# Designing a minibinder for an RPA-interacting protein

The target is the RPA-interacting protein C-terminal domain-containing protein of Araneus ventricosus.

Target sequence: MPKRLDLDLDDSEVNEFISIMEEIQQEIREEERKWLEEYAASETRNLESEVDWLQQDEVICPLCQKNPLHQIRSVIFCACGVRIDVQQDGLTLQHLKSELHKGLETHEQGCLVSPSFSLLHFLENTNLAITCEGCNFMYIVV

Starting binder: SPVLTPLQRGQYIHYVLTRVIARLAKAARSPEAKRSLALLVRDFGKFARGFEELKRGYTPEAVRGMLRLVERTVARIRELEAIINN

Structure prediction before any mutation:
């Protein structure tokens, strides 16, 4: 029983670890969802402006701050050359807009420095992130 | 190219590795792929623990050690990808 023996025991441990990792990912998504729910609290004198911002179709590219973002299938792109493949679960420009809002508000709660926007690359992944030079803040938008 | 702190770089690497490993875990169906996945998860666990230590303070040695763990985890990812794609 060459590789099977150790691997059978490892397979049980692997399945347990996979389940734990999936639970961690779910918890992260749930925390993001809870933040949005709290956002709608009764201090909504600016509710009209928040709803108006979320309902606008156009999203200006945060990197060049000049051109709109577009999406064709799983690719969000800008004339400035930005291209982000959001193949995971059919993410949309509206999701990107919502995540931009969440990230900026989260940063403002802890830091007064203006954040930056970056494209980050690792392992054939490209992501749009909010980062801060004044603190260690980082938020993955998509 | 933005200049990231070691903590920001580690956060991004952790984010990507978590997503890649989760995707590969769903695709790893054969016994050989599951064995490769177990080794990958173990190496990722070493990275994740080292990254938690880094949050409390870091030295050049700690950062270099973390980069080596990343390289090893990426190598495991490539091995598992090869098994799944064959």
């Amino acid at each position: 029983m060459p590789k099977r023996l150790d691997l059978d025991l490892d397979d049980s441990e692997v399945n347990e670890f996979i389940s734990i990792m999936e639970e961690i990912q779910q918890e992260i998504r749930e925390e993001e969802r809870k933040w949005l729910e709290e956002y709608a609290a009764s201090e909504t004198r600016n509710l009209e402006s928040e709803v108006d911002w979320l309902q606008q179709d156009e999203v200006i590219c945060p990197l060049c701050q000049k051109n709109p973002l577009h999406q064709i299938r799983s690719v969000i792109f800008c004339a400035c050359g930005v291209r982000i493949d959001v193949q995971q679960d059919g993410l949309t420009l509206q999701h990107l807009k919502s995540e931009l809002h969440k990230g900026l508000e989260t940063h403002e709660q802890g830091c007064l420095v203006s954040p930056s926007f970056s494209l980050l690359h690792f392992l054939e992944n490209t992501n749009l992130a909010i980062t801060c030079e004044g603190c260690n803040f980082m938020y993955i938008v998509v | 190219s933005p200049v990231l702190t070691p903590l920001q770089r580690g956060q991004y690497i952790h984010y990507v590795l978590t997503r890649v490993i989760a995707r590969l875990a769903k695709a790893a169906r054969s016994p050989e792929a599951k064995r490769s996945l177990a080794l990958l998860v173990r190496d990722f666990g070493k990275f994740a623990r080292g990254f938690e230590e880094l949050k409390r303070g870091y030295t050049p040695e700690a950062v270099r050690g973390m980069l080596r763990l990343v390289e090893r985890t990426v190598a495991r990812i490539r091995e598992l990808e090869a098994i799944i794609n064959n």

Every structure and outcome here is a computed prediction, not a measurement.

## Design 1: L17->F + V74->T

What happens when the binder's L17 and V74, both resting on target F122 and V74 also on L123, are swapped? The design ranks far worse than the start, with no reliable placement on the target. Extra bulk at 17 or polarity at 74 may disturb this hydrophobic patch.

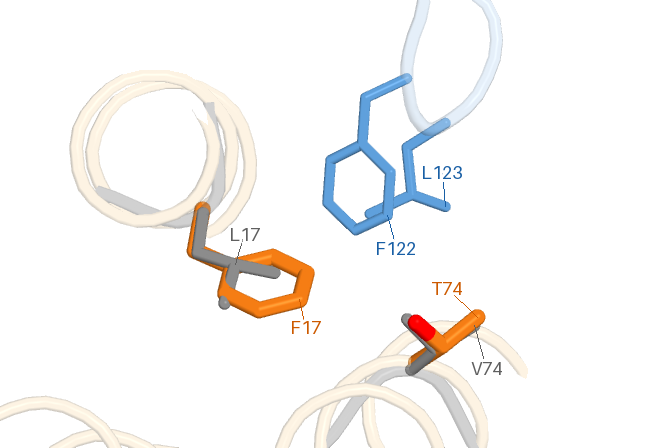
L17->F and V74->T near target F122 and L123, with old side chains gray, new ones orange and target residues blue. The close-ups each come from a single predicted structure, whose polar contacts are dashed; the discussion ignores those that don't recur across predictions.

## Design 2: R23->E + G65->R

Binder R23 grazes target Q88, and G65 has no lasting contact, so can their charges change? Computed binding drops sharply, leaving no dependable pose. Such sparse contacts do not explain the loss.

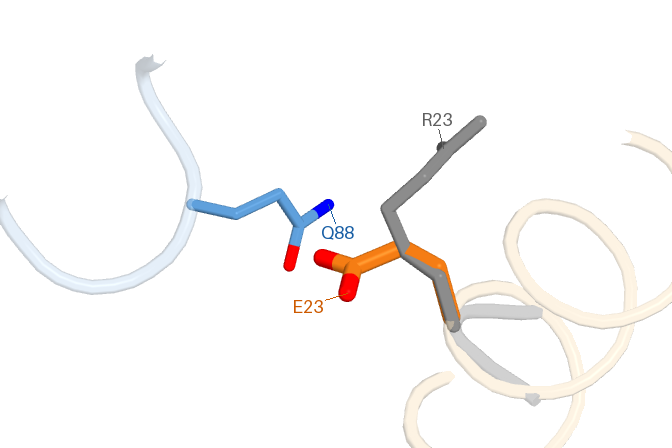
R23->E beside target Q88.

## Design 3: Y12->F + A22->L

Binder Y12 lies against target L120, H121, F122, N127, M138 and I140, hydrogen-bonding to N127 and the L120 backbone, while A22 brushes target M21. How do more hydrophobic residues fare? The design ranks far worse, and its position is uncertain. Phenylalanine keeps the ring but lacks the hydroxyl that probably makes those bonds.

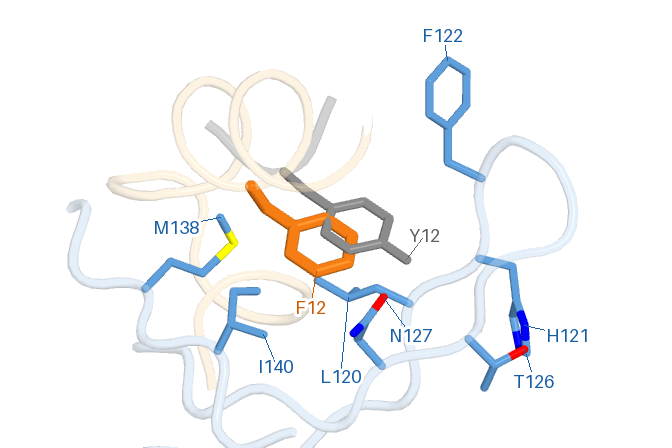
Y12->F among target L120, H121, F122 and N127.

## Design 4: Y12->F + K26->E

What if the same tyrosine swap accompanies one at K26, which has no stable target contact? Computed binding again falls steeply, without a credible pose. The shared swap makes the missing hydroxyl the likelier cause, though it is never tried alone.

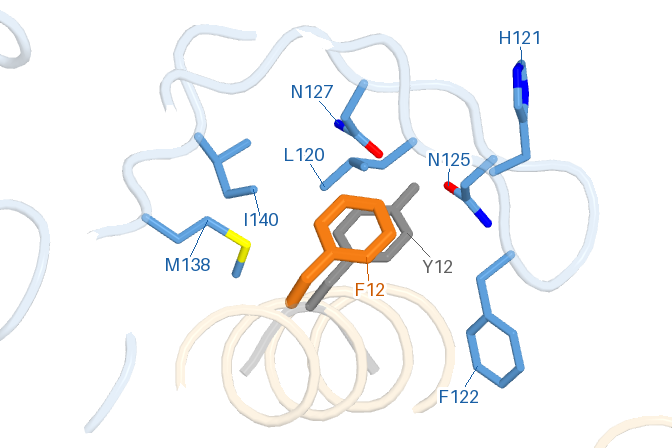
Y12->F with target L120, N127 and M138.

## Design 5: L39->K + L67->E

Neither leucine, in the binder's second and third helices, holds on to the target. Does charging them matter? The design ranks better and becomes the running best, carrying both swaps forward. The new residues make no steady contact either, so the interface offers no explanation. Charged side chains may simply suit these sites within the binder.

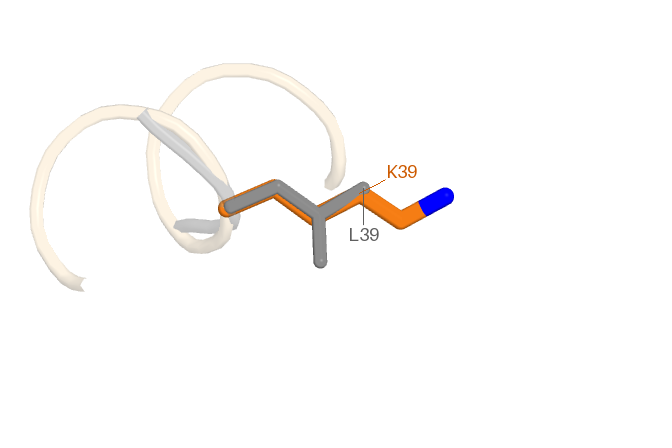
L39->K, with no target residue near enough to show.

## Design 6: L7->K + R23->E

Binder L7 leans on target N136, and R23 now lacks a regular partner. Can they take lysine and glutamate? Computed binding falls far below the running best, with no clear docking position. Lost packing at 7 could contribute, but R23->E also appeared in design 2.

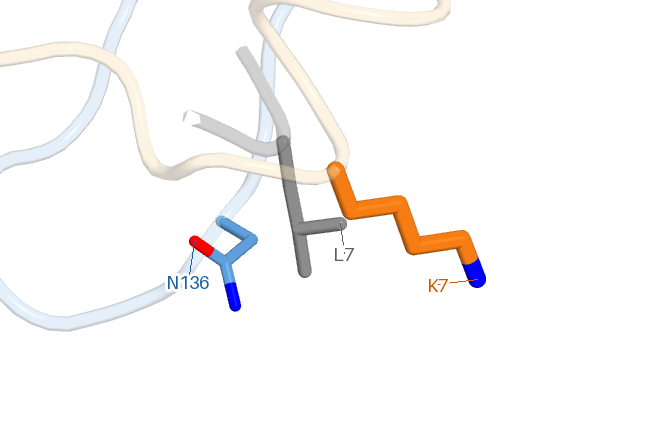
L7->K next to target N136.

## Design 7: T18->S + A48->S

What do serines do at T18 and A48, neither in steady contact with the target? Computed binding goes up, and this becomes the running best, with both swaps kept.

The binder shifts. Its S18 and I21 now pack against target I24, its R19 forms a salt bridge with target E31, and its Q8 gains a hydrogen bond to the target's C135 backbone. S48 stays out of contact. Dropping threonine's methyl may let the first helix settle closer, although either swap could be responsible.

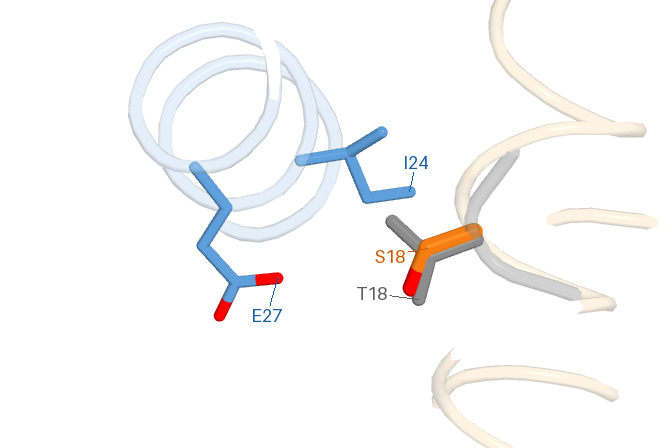
T18->S near target I24 and E27.

## Design 8: T5->V + R49->N

In the running best, T5 hydrogen-bonds to target N136 and R49 pairs with target E16. How does replacing both turn out? The design ranks far worse and cannot be placed with confidence. Valine lacks the hydroxyl and asparagine the charge, so two polar links are probably lost.

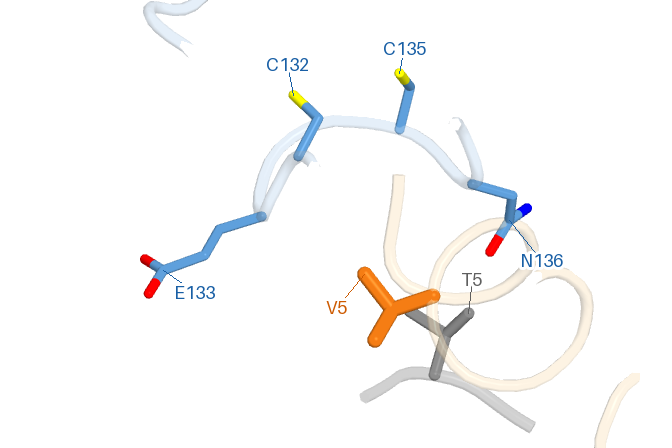
T5->V near target C135 and N136.

## Design 9: T5->I + F44->H

What about swapping T5, bonded to target N136, along with F44, which covers target I20 and I24? Computed binding goes down heavily. In a shifted pose, I5 touches N136 without the hydrogen bond, and H44 loses hold of the target. Binder Q8 and R19 also lose their bonds to target C135 and E31. Histidine is probably too polar for the isoleucine patch.

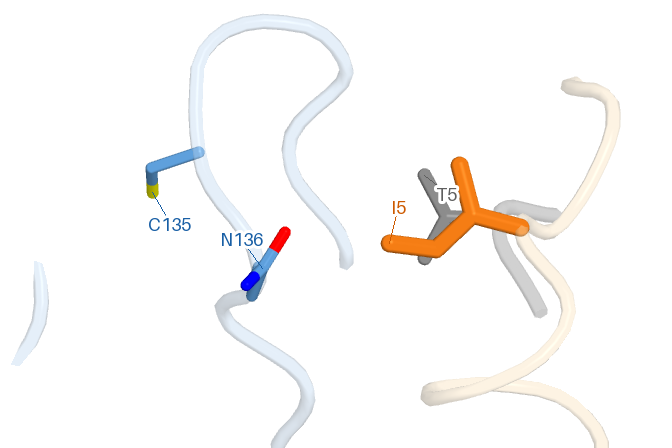
I5 replacing T5 beside target C135 and N136.

## Design 10: Y12->Q + R49->P

Can glutamine stand in for Y12 at target L120 and N127, while proline replaces the arginine paired with target E16? The result ranks far worse, with no trustworthy pose. Glutamine can hydrogen-bond but lacks the ring's broad surface, and proline may distort the second helix as well as removing a charge.

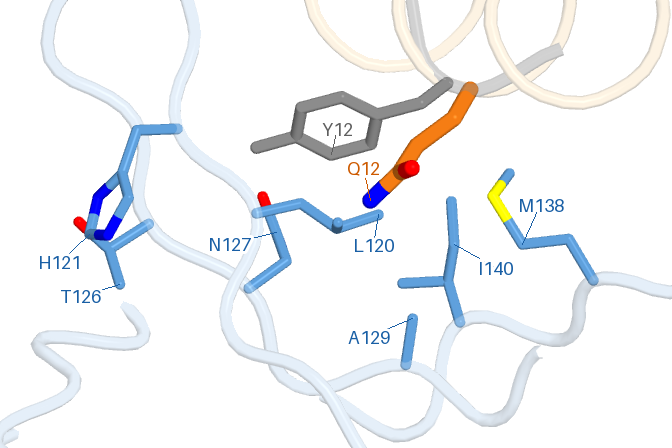
Y12->Q among target L120, H121, N127 and M138.

## Design 11: Q11->L + R49->L

Binder Q11 packs against target M138 and hydrogen-bonds to its backbone, while R49 bridges to target E16. What do two leucines bring? Computed binding drops a long way, and no convincing pose emerges. Leucine's side chain can make neither polar link, which plausibly accounts for this.

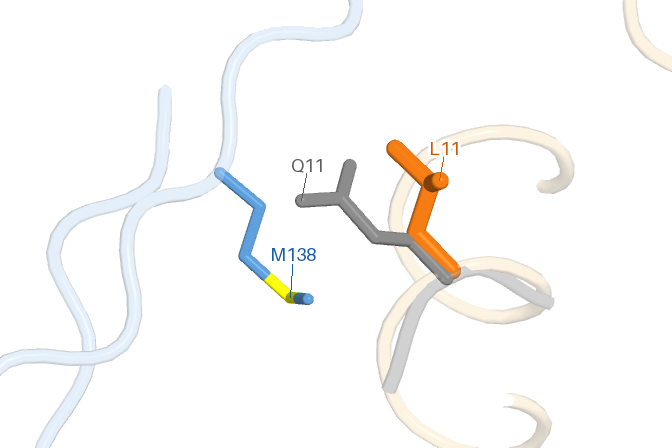
Q11->L at target M138.

## Design 12: G45->L + V74->T

Binder G45 just reaches target I20, and V74 sits on target F122 and L123. How does this pair fare? It ranks worse. T74 keeps only L123, and L45 finds no steady partner. Binder R19 gains a salt bridge to target D89, but V41 and F44 lose target I20, and I21 loses target I24. The added leucine may push the helices apart.

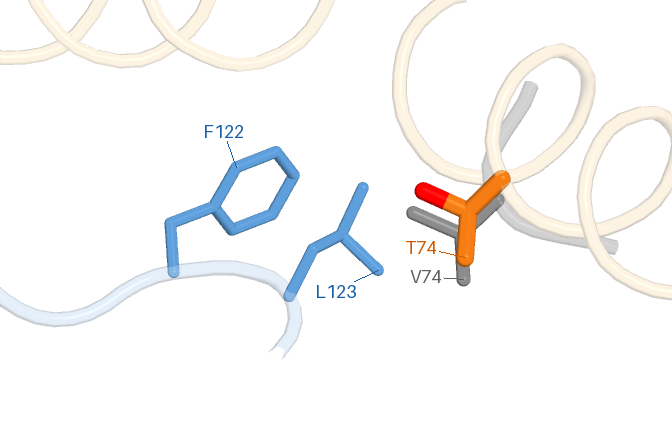
V74->T by target F122 and L123.

## Design 13: I13->R + L17->A

Both residues press on target F122, so what follows when one becomes charged and the other small? Computed binding goes down sharply. Neither replacement keeps a contact, and the binder moves, losing links to target S118, C135 and M138. The target's ring appears to need hydrophobic neighbors large enough to reach it.

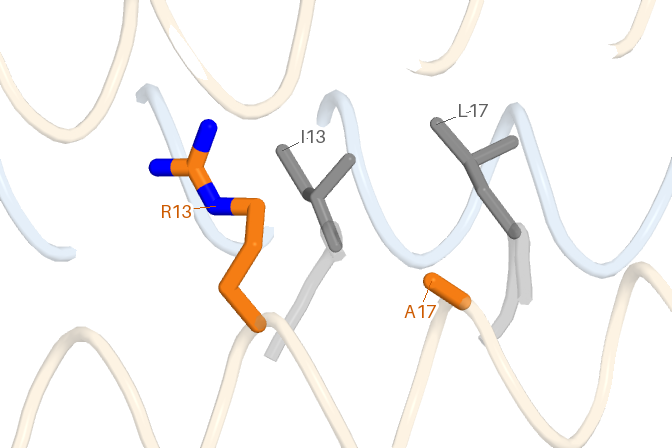
I13->R and L17->A, with no target residue within drawing range.

## Design 14: Q11->L + R42->L

What if Q11, bonded to target M138, changes together with R42, which only skims target E13? The design ranks far worse, its placement unresolved. Since R42 makes so little contact, suspicion falls on the glutamine's lost hydrogen bond.

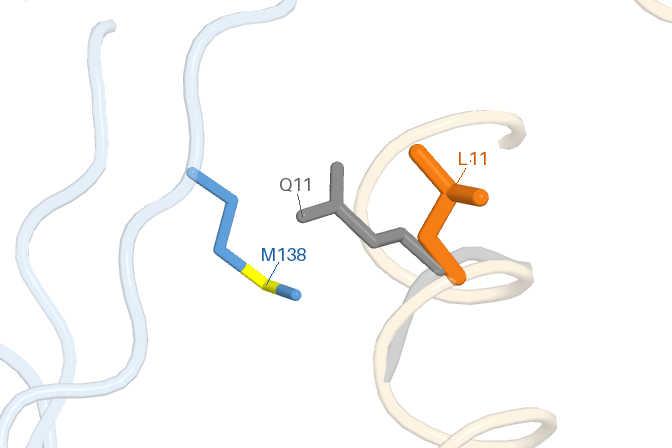
Q11->L alongside target M138.

## Design 15: S18->T + R78->Y

Binder S18 rests on target I24, and R78 forms a salt bridge with target E124. What comes of restoring threonine and adding tyrosine? Computed binding goes down. Y78 trades the bridge for packing on target L123, and T18 only brushes target M21 and I24. As the pose shifts, binder R19 leaves target E31 for D89, and binder K26 nears the like-charged target R29. This fits a preference for serine at 18, though the lost E124 bridge could also explain it.

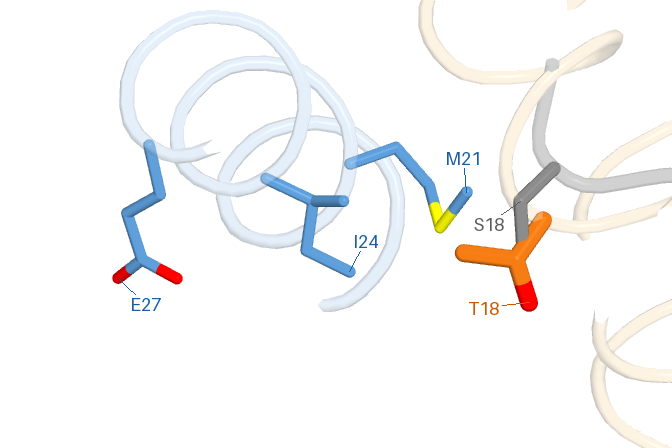
S18->T near target M21, I24 and E27.

## Design 16: Q11->V + Y15->L

Can smaller hydrophobic residues replace Q11, on target M138, and Y15, on target I140? The design ranks far worse and has no reliable pose. Valine cannot supply the side-chain hydrogen bond, and leucine may cover I140 less well.

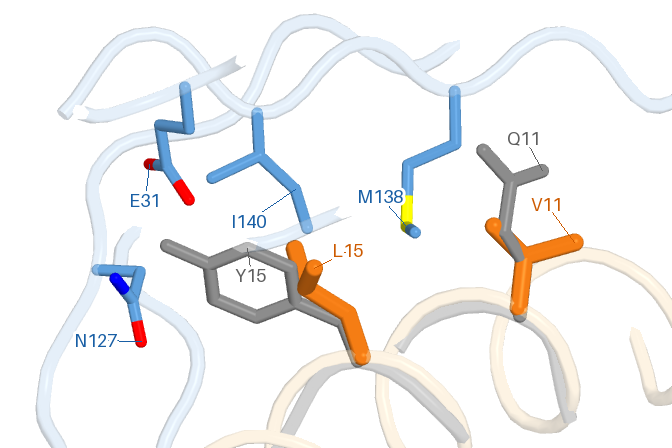
Q11->V and Y15->L near target M138 and I140.

## Design 17: L4->I + Y12->N

Binder L4 and Y12 both touch target L120, and Y12 also bonds to target N127. How do these replacements compare? Computed binding falls steeply, with the binder's position in doubt. Asparagine is probably too short for the tyrosine's site, though isoleucine's different branching may contribute.

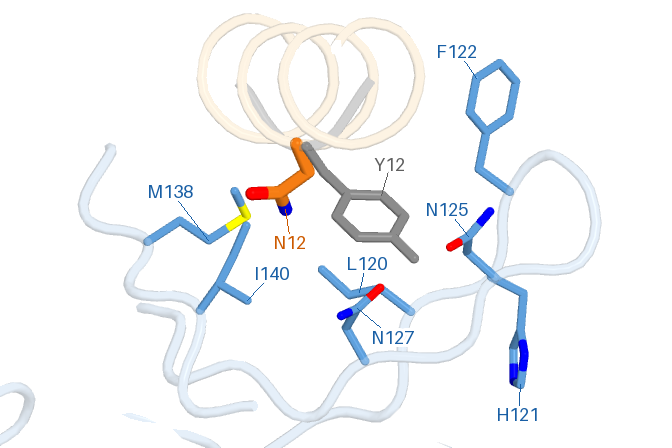
Y12->N among target L120, F122 and N127.

## Design 18: Q11->L + V74->I

What happens when Q11, bonded to target M138, changes alongside V74, which lies on target F122 and L123? The design ranks far worse. I74 retains both partners, but L11 hardly meets M138, and the shifted binder loses contacts with target E31, I24 and F17. As in the other swaps at 11, the missing hydrogen bond is a likely cause.

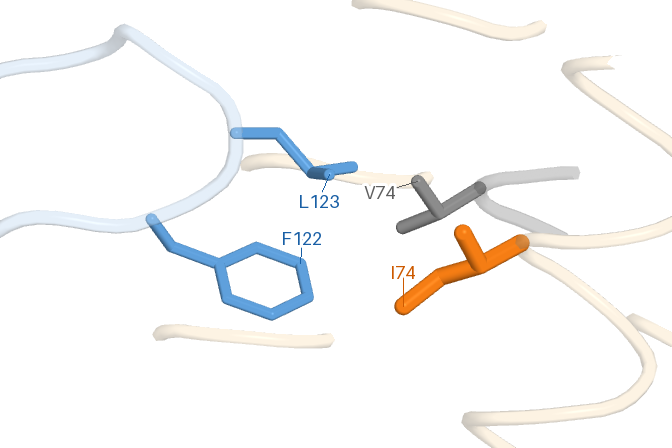
V74->I against target F122 and L123.

## Design 19: R19->K + F44->L

Binder R19 pairs with target E31, and F44 packs against target I20 and I24. Will chemically similar residues serve? Computed binding goes far down, and no dependable pose remains. Lysine's shorter reach or leucine's smaller surface may be responsible.

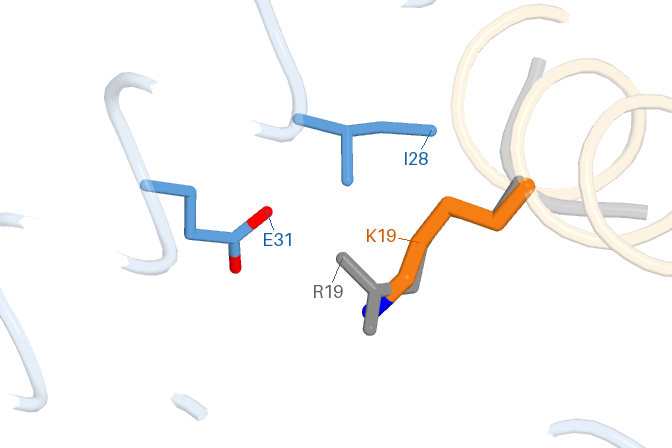
R19->K near target I28 and E31.

## What the target wants

Design 7 is the best overall. It carries L39->K + L67->E + T18->S + A48->S and ranks far better than the start, with a confidently predicted interface.

Final binder: SPVLTPLQRGQYIHYVLSRVIARLAKAARSPEAKRSLAKLVRDFGKFSRGFEELKRGYTPEAVRGMERLVERTVARIRELEAIINN

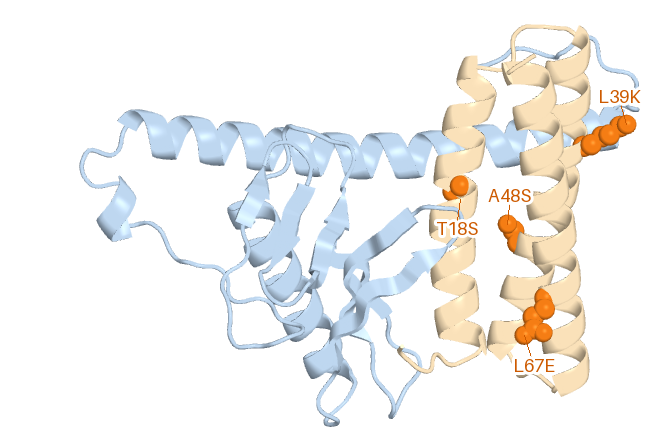
The final complex, with the target pale blue, the binder pale orange and the changed side chains as orange spheres.

Because all swaps came in pairs, preferences at single positions are inferences. Along the target's strands and neighboring loops, the predictions favor precise hydrogen bonding: binder T5 to N136, Q8 to the C132, C135 and F137 backbone, and Q11 to the M138 backbone. Binder Y12 seems to need both its ring, for packing, and its hydroxyl, for target L120 and N127.

The predictions also favor hydrophobic cover on two patches. Binder I13, V16, L17, V20, V70 and V74 surround target F122 and L123, while binder I21, L37, V41 and F44 meet target F17, I20, M21 and I24. Binder arginines 19, 49 and 78 pair with target E31, E16 and E124.

The modelled gains come from positions that began without steady contact: charges at binder 39 and 67, and serines at 18 and 48. The predictions argue against replacing hydrogen-bonding residues with hydrophobic ones, putting polar residues on the hydrophobic patches, removing the bridging arginines or making binder position 23 acidic.